# Editing a minibinder against a PTS IIB subunit

The target is the lactose/cellobiose-specific IIB subunit of a phosphotransferase system (PTS) from Bacillota.

Target sequence: MKTIIVACGSGIATSTVATSKLKAGLEAKGLLDQVKFIQTSLAELPSIASNQDVIVTTAQGGEGYGIPVVSGLSLLTGMGAQATIDNVIEILGL

Starting binder: SEREYIRTLIKFAEKILRELRRRGISRRNIRIVERAIRFLRRMKRRVDTLSEEERKRIEEHLEPLVIIHAEIEKLDEDQ

Structure prediction before any mutation:
Amino acid sequence: MKTIIVACGSGIATSTVATSKLKAGLEAKGLLDQVKFIQTSLAELPSIASNQDVIVTTAQGGEGYGIPVVSGLSLLTGMGAQATIDNVIEILGL
Amino acid sequence: SEREYIRTLIKFAEKILRELRRRGISRRNIRIVERAIRFLRRMKRRVDTLSEEERKRIEEHLEPLVIIHAEIEKLDEDQ
Repeated sequence: MKTIIVACGSGIATSTVATSKLKAGLEAKGLLDQVKFIQTSLAELPSIASNQDVIVTTAQGGEGYGIPVVSGLSLLTGMGAQATIDNVIEILGL
Repeated sequence: SEREYIRTLIKFAEKILRELRRRGISRRNIRIVERAIRFLRRMKRRVDTLSEEERKRIEEHLEPLVIIHAEIEKLDEDQ
């Protein structure tokens, strides 16, 4: 079971939309049941980042925890969303 | 980079603005997005000297844009 952290800056709507887009993309490839999601804020990352597989962030930041960081901005804008989903899948080894 | 982040937000806002204008459905949302674009363009011009407060204000513009974009997508589903 792989874990995706979806981290926002100041608004929960962005991480909710990014999570929804990731779920849809993983489901389309039959991978949804292999991942778990943790929605959080960038401020709370230090307390939860240990032993997680990837951070998808809708704001700037998220580096420094030894975990790959992917921008989720494309998931919000729709510009390059599939490439972002494919990158997350590759990082996870799925 | 912070410059690319701001550029992406501007492009997203411009996409939303084009769609709002094409549909002709909300002058209020058009004005909100227009003001956001003006603010973001000002911040991009000063990107090398932004304060922490200015950076926070830039990030805060993302959520209203996402909400307006979602409202537009709902109209497509109802058609």

All structures and binding outcomes here are computed predictions, not measurements.

## Trial 1: E59->S and E63->I

After E59->S and E63->I, the binder shows a large predicted loss in affinity. On its third helix, E63 originally rests against target G11 and A13, while E59 grazes target A59 and Q60. The variant has no reliable bound structure to show which lost glutamate matters, and the starting design remains the current lead.

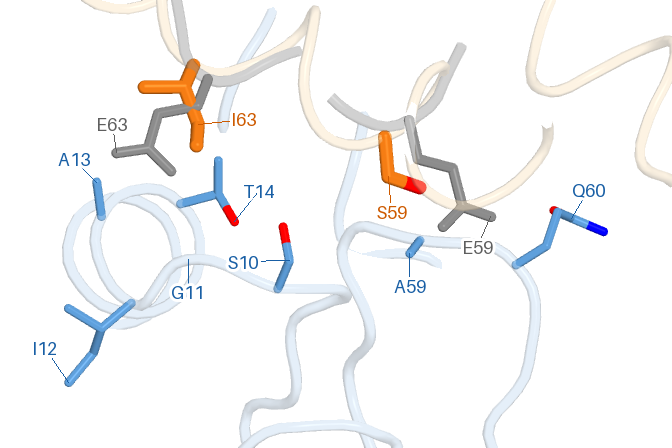
E63->I and E59->S near target S10 to T14, A59 and Q60, with old side chains gray, new ones orange and target residues blue. Only one of the repeated predictions is pictured each time, with dashes for its possible hydrogen bonds; the discussion ignores those that don't recur across predictions.

## Trial 2: Y5->I and E73->A

With Y5->I and E73->A, engagement is expected to be severely impaired. Y5, on the binder's first helix, covers target A59, Q60 and L73, whereas E73 only brushes target K21. Losing the broad ring is the likelier cause, though the variant cannot be placed with confidence.

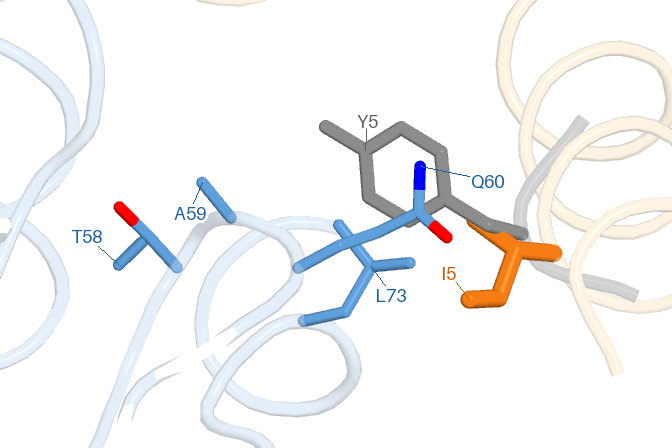
Y5->I, overlaid on the earlier design's pose, beside target T58, A59, Q60 and L73.

## Trial 3: S1->L and F12->V

The modelled interface after S1->L and F12->V is far less stable. Binder S1 hardly reaches target Q60, but F12 lies against target L76 and T77. No dependable binding arrangement emerges, perhaps because valine is too short to cover that patch.

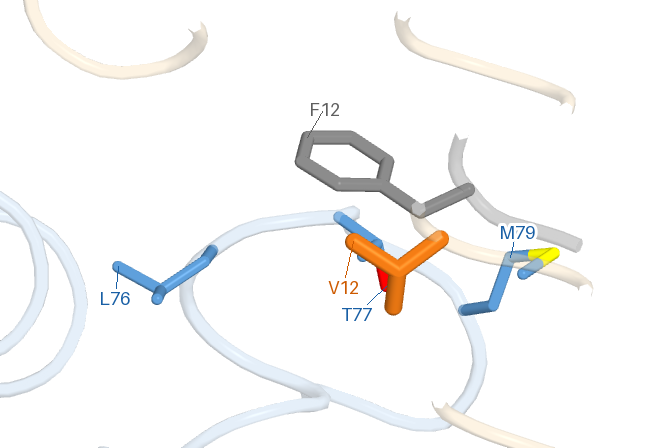
F12->V beside target L76, T77 and M79.

## Trial 4: K11->M and F12->S

K11->M and F12->S bring a steep drop in computed affinity. Binder K11 only skims target M79, so suspicion again falls on removing the ring from target L76 and T77. Small, polar serine offers little replacement surface, although the variant's placement is uncertain.

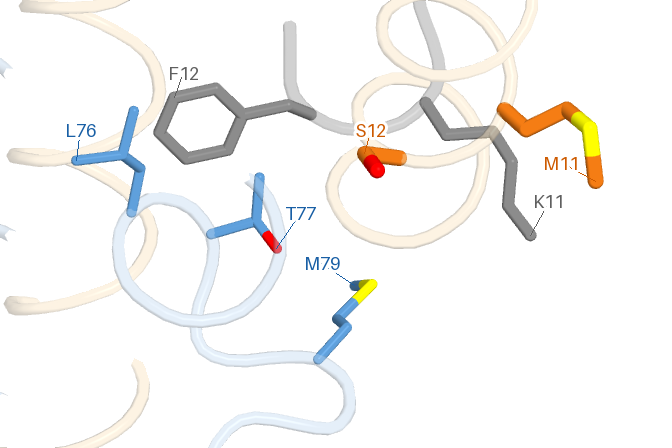
F12->S and K11->M near target L76, T77 and M79.

## Trial 5: Y5->T and F12->S

If the binder takes on Y5->T and F12->S, its predicted engagement suffers badly. The rings that cover target A59, Q60, L73, L76 and T77 give way to small polar groups, probably leaving too little to bury. No convincing complex results.

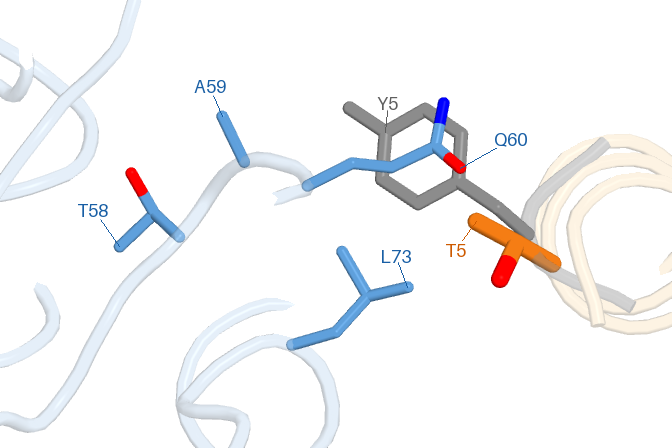
Y5->T, overlaid on the earlier design's pose, near target T58, A59, Q60 and L73.

## Trial 6: F12->W and E59->D

After F12->W and E59->D, the interface is predicted to be more stable. W12 keeps the contact with target L76 and T77, using a larger ring. Where E59 made only glancing contact, the shorter D59 sits against target G9 and hydrogen bonds to the backbone and side chain of target S10.

Binder K15 loses its hydrogen bond to the target's T77 backbone, and binder L62 eases off target T14 and L73. Either edit could outweigh those losses, and both enter the current lead.

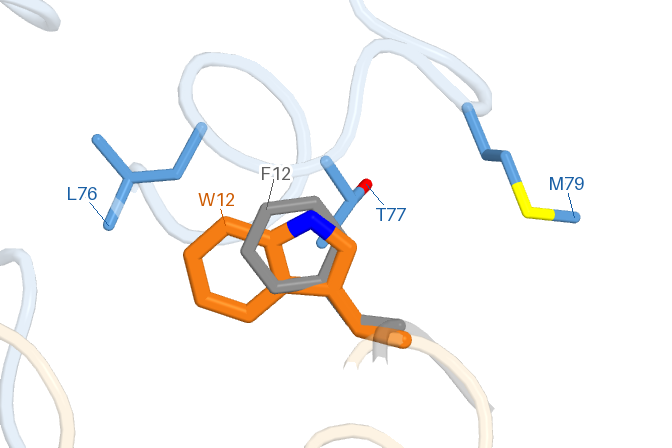
F12->W beside target L76, T77 and M79.

## Trial 7: Y5->S and T8->M

Y5->S and T8->M lower predicted affinity relative to the current lead. In that lead, Y5 adds a hydrogen bond to the target's T58 backbone to its packing; serine manages only a faint touch on target L73. M8 extends threonine's contact with target L73 to T77, and contacts form elsewhere, but apparently too little to compensate.

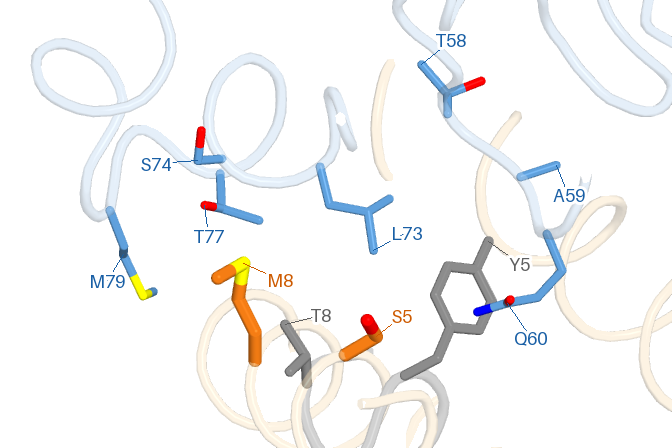
Y5->S and T8->M near target T58 to Q60, L73 and T77.

## Trial 8: L9->I and E63->Q

With L9->I and E63->Q, engagement is expected to be enhanced. I9 meets target L73 as leucine did. Q63, like E63 in the current lead, rests on target G11 and A13 and hydrogen bonds to the backbone of target I12 and A13. These unchanged contacts do not explain the gain. Both edits carry forward.

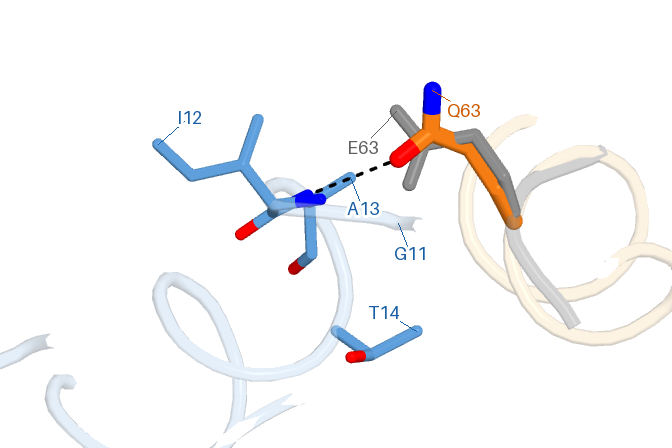
E63->Q beside target G11, I12, A13 and T14.

## Trial 9: E2->T and V66->F

The computed interface after E2->T and V66->F is much less stable. Binder V66 fits against target A13, V17 and L76. Phenylalanine gives up A13, and binder Q63 loses its hydrogen bonds to the target backbone. The bulky ring may displace the third helix, at a cost that T2's new hydrogen bonds to target Q60 cannot repay.

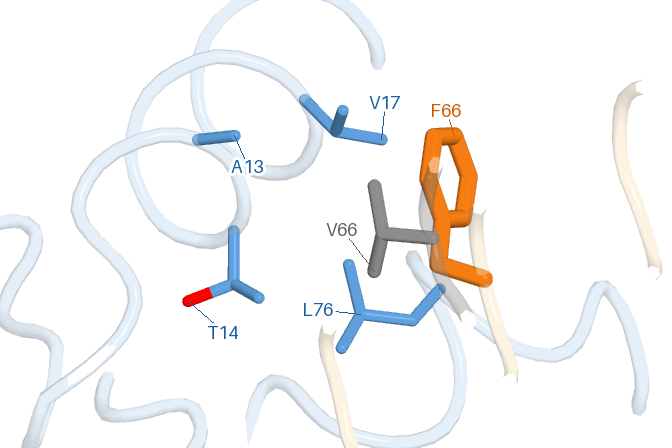
V66->F among target A13, T14, V17 and L76.

## Trial 10: S1->L and T8->F

After S1->L and T8->F, modelled affinity falls sharply. Binder S1 is peripheral, while T8 sits against target L73, where a rigid ring may not fit. Without a trustworthy structure of the bound variant, that remains a guess.

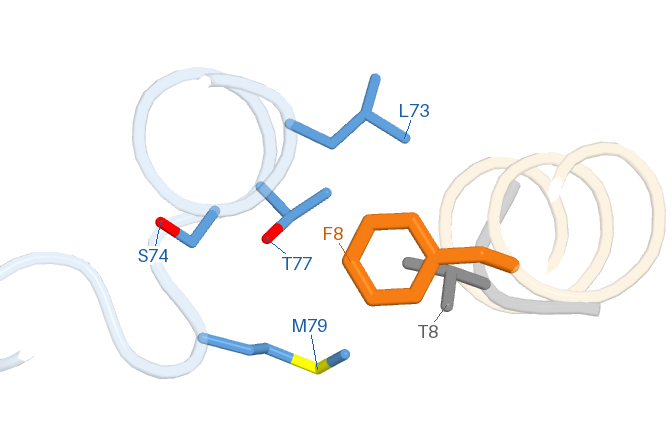
T8->F near target L73, S74, T77 and M79.

## Trial 11: D59->N and E60->M

D59->N and E60->M are predicted to impair engagement. Asparagine is about aspartate's size, yet it loses the hydrogen bonds to target S10 and the close fit against G9. Binder position 60 only grazes target S10 before and after. This suggests that the loop prefers a carboxylate, a good partner for backbone NH and serine hydroxyl groups.

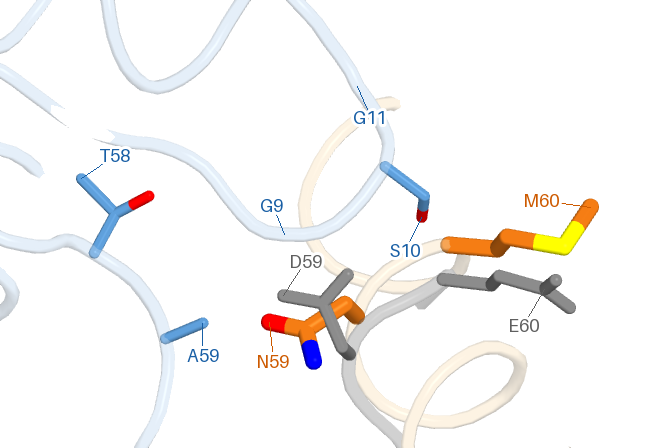
D59->N and E60->M near target G9, S10, G11, T58 and A59.

## Trial 12: K15->R and K44->L

With K15->R and K44->L, the modelled interface is more stable. Neither lysine holds a lasting contact with the target, but R15 reaches target M79, and binder H69 settles against target T77. Arginine's broad tip plausibly suits methionine. L44, on the second helix, stays off the target, though an indirect contribution is possible. Both edits join the current lead.

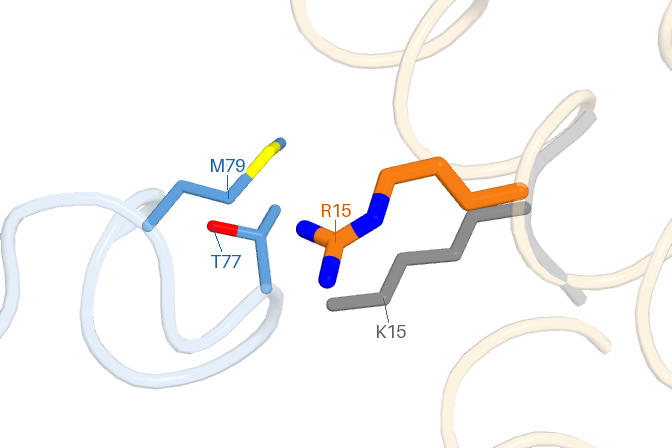
K15->R beside target T77 and M79.

## Trial 13: K11->R and Q63->L

K11->R and Q63->L cause a large loss in predicted affinity. Neither residue at binder position 11 engages the target consistently. Leucine cannot reproduce Q63's hydrogen bonds to the backbone of target I12 and A13, and binder V66 also leaves target A13 and V17. Glutamine may hold this stretch of helix in place.

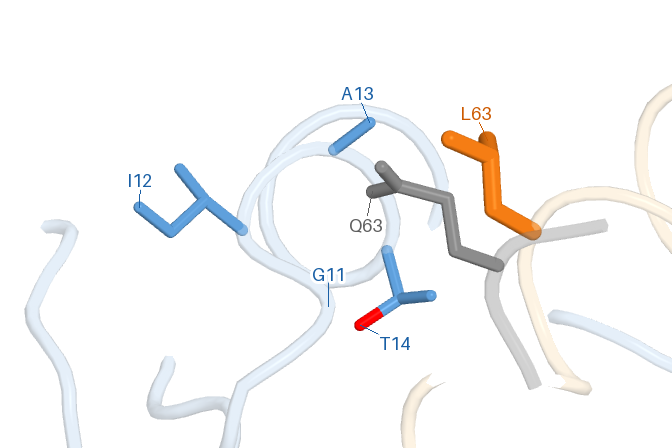
Q63->L near target G11, I12, A13 and T14.

## Trial 14: E2->H and D59->Q

If the binder takes on E2->H and D59->Q, engagement is expected to weaken greatly. H2 turns a marginal contact with target Q60 into packing and a hydrogen bond. Q59, however, abandons target G9 and S10 for target A59, which probably costs much more.

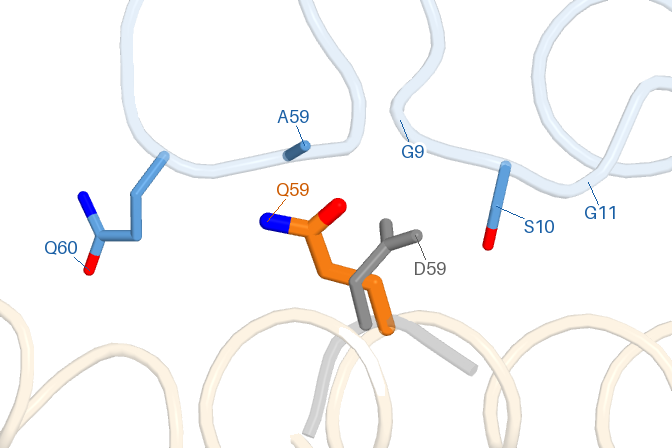
D59->Q near target G9, S10, G11, A59 and Q60.

## Trial 15: E2->D and K11->Q

The interface after E2->D and K11->Q is computed to be less stable. D2 hydrogen bonds to target Q60, which E2 scarcely reached, and binder position 11 still has no regular partner. The contacts offer no clear reason for the decline.

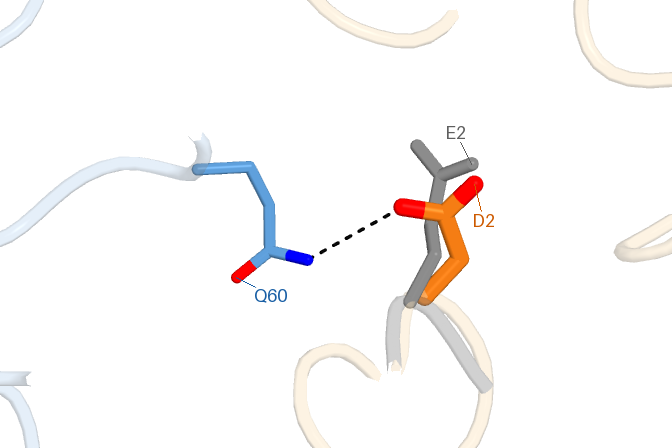
E2->D beside target Q60.

## Trial 16: E2->Q and D59->T

After E2->Q and D59->T, the binder loses predicted affinity. Q2 lies more fully against target Q60, but T59 touches target A59 in place of G9 and S10. As with asparagine and glutamine, the likely problem is the loss of aspartate's hydrogen bonds.

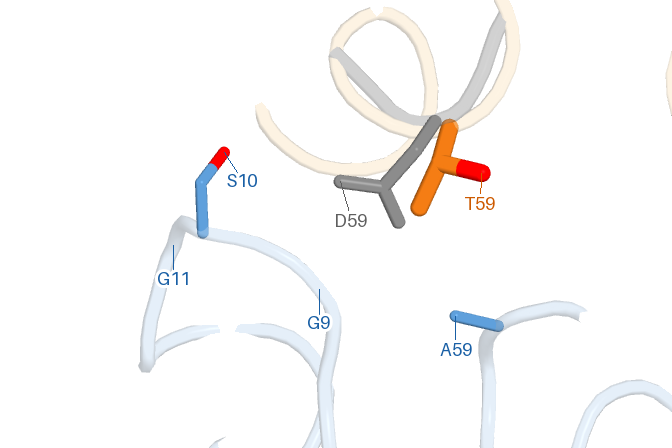
D59->T near target G9, S10, G11 and A59.

## Trial 17: W12->F and H61->Y

With W12->F and H61->Y, modelled engagement is strongly impaired. F12 still meets target L76 and T77, but binder H69 loses its hydrogen bond to the L76 backbone and its contact with T77. Tryptophan may support that neighboring arrangement. Binder position 61 stays clear of the target either way, although its edit could share the blame.

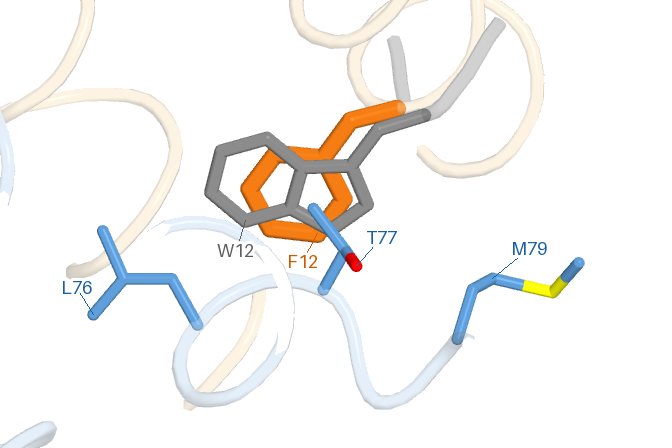
W12->F beside target L76, T77 and M79.

## Trial 18: Y5->H and Q63->M

Y5->H and Q63->M leave the predicted interface less stable. H5 keeps tyrosine's packing partners but lacks its hydrogen bond to target T58. M63 lies against target A13, T14 and V17 without glutamine's backbone bonds, and binder D59 loses part of its hold on target G9 and S10. Packing seems a poor substitute for these polar contacts.

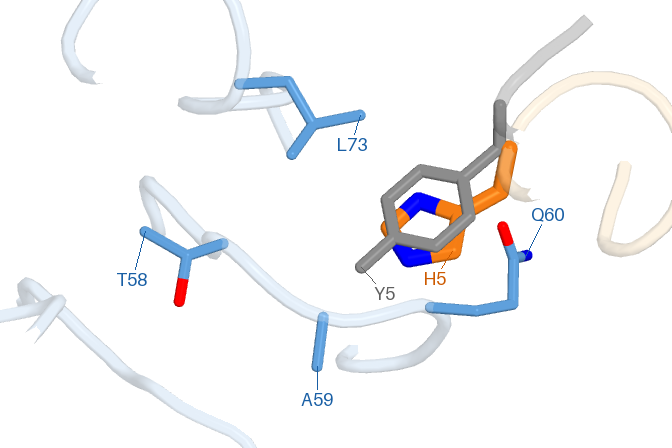
Y5->H near target T58, A59, Q60 and L73.

## Trial 19: L62->V and H69->E

After L62->V and H69->E, expected affinity is far below the current lead's. Binder L62 only skirts target T14, T58 and L73, whereas H69 bonds to the target's L76 backbone and leans on T77. If histidine donates that hydrogen bond, glutamate cannot replace it, but the variant's position is too uncertain to tell.

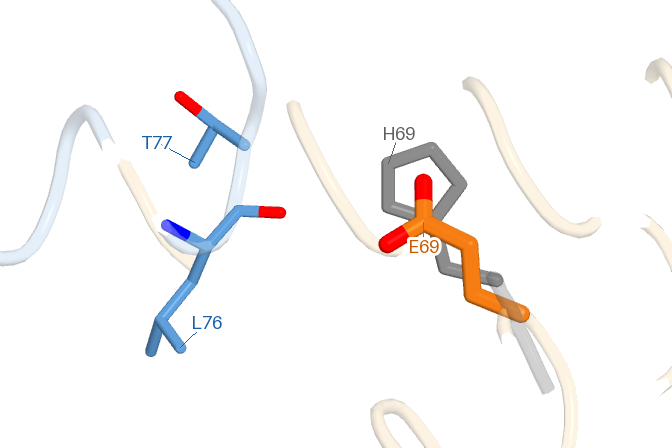
H69->E beside target L76 and T77.

## The final design

The best design comes from trial 12 and carries L9->I, F12->W, K15->R, K44->L, E59->D and E63->Q. It is predicted to bind far better than the start, with a confidently modelled interface.

Final sequence: SEREYIRTIIKWAERILRELRRRGISRRNIRIVERAIRFLRRMLRRVDTLSEEERKRIDEHLQPLVIIHAEIEKLDEDQ

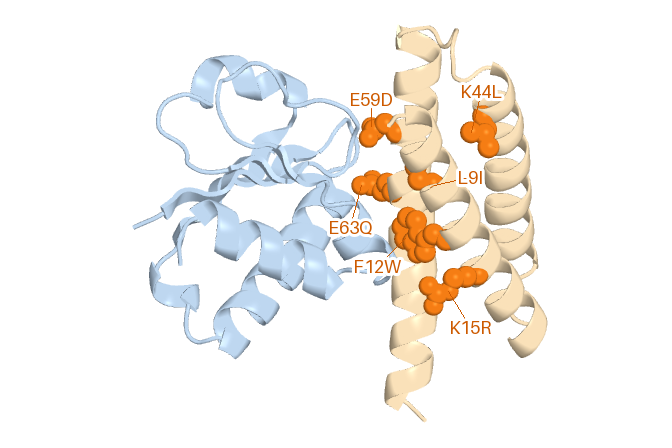
The final complex, with the target pale blue, the binder pale orange and side chains that differ from the start as orange spheres.

## What this target wants from a binder

On the binder's first helix, the predictions favor large aromatics: tyrosine at 5, covering target A59, Q60 and L73 while bonding to the T58 backbone, and tryptophan at 12, over target L76 and T77. Between them, the smaller T8 and I9 meet target L73, and beyond them R15 reaches target M79.

On the third helix, they favor side chains that hydrogen bond to the target's backbone: aspartate at 59 for target S10, glutamine at 63 for target I12 and A13, and histidine at 69 for target L76. A compact valine at 66 fits against target A13 and V17.

The predictions argue against shrinking the binder's aromatics, putting phenylalanine at 8 or 66, neutralizing 59, making 63 hydrophobic or making 69 acidic. Extra contact between binder position 2 and target Q60 never accompanies an improvement. Because the edits come in pairs, each preference is an inference, best supported where several variants agree, as at binder positions 5, 12, 59 and 63.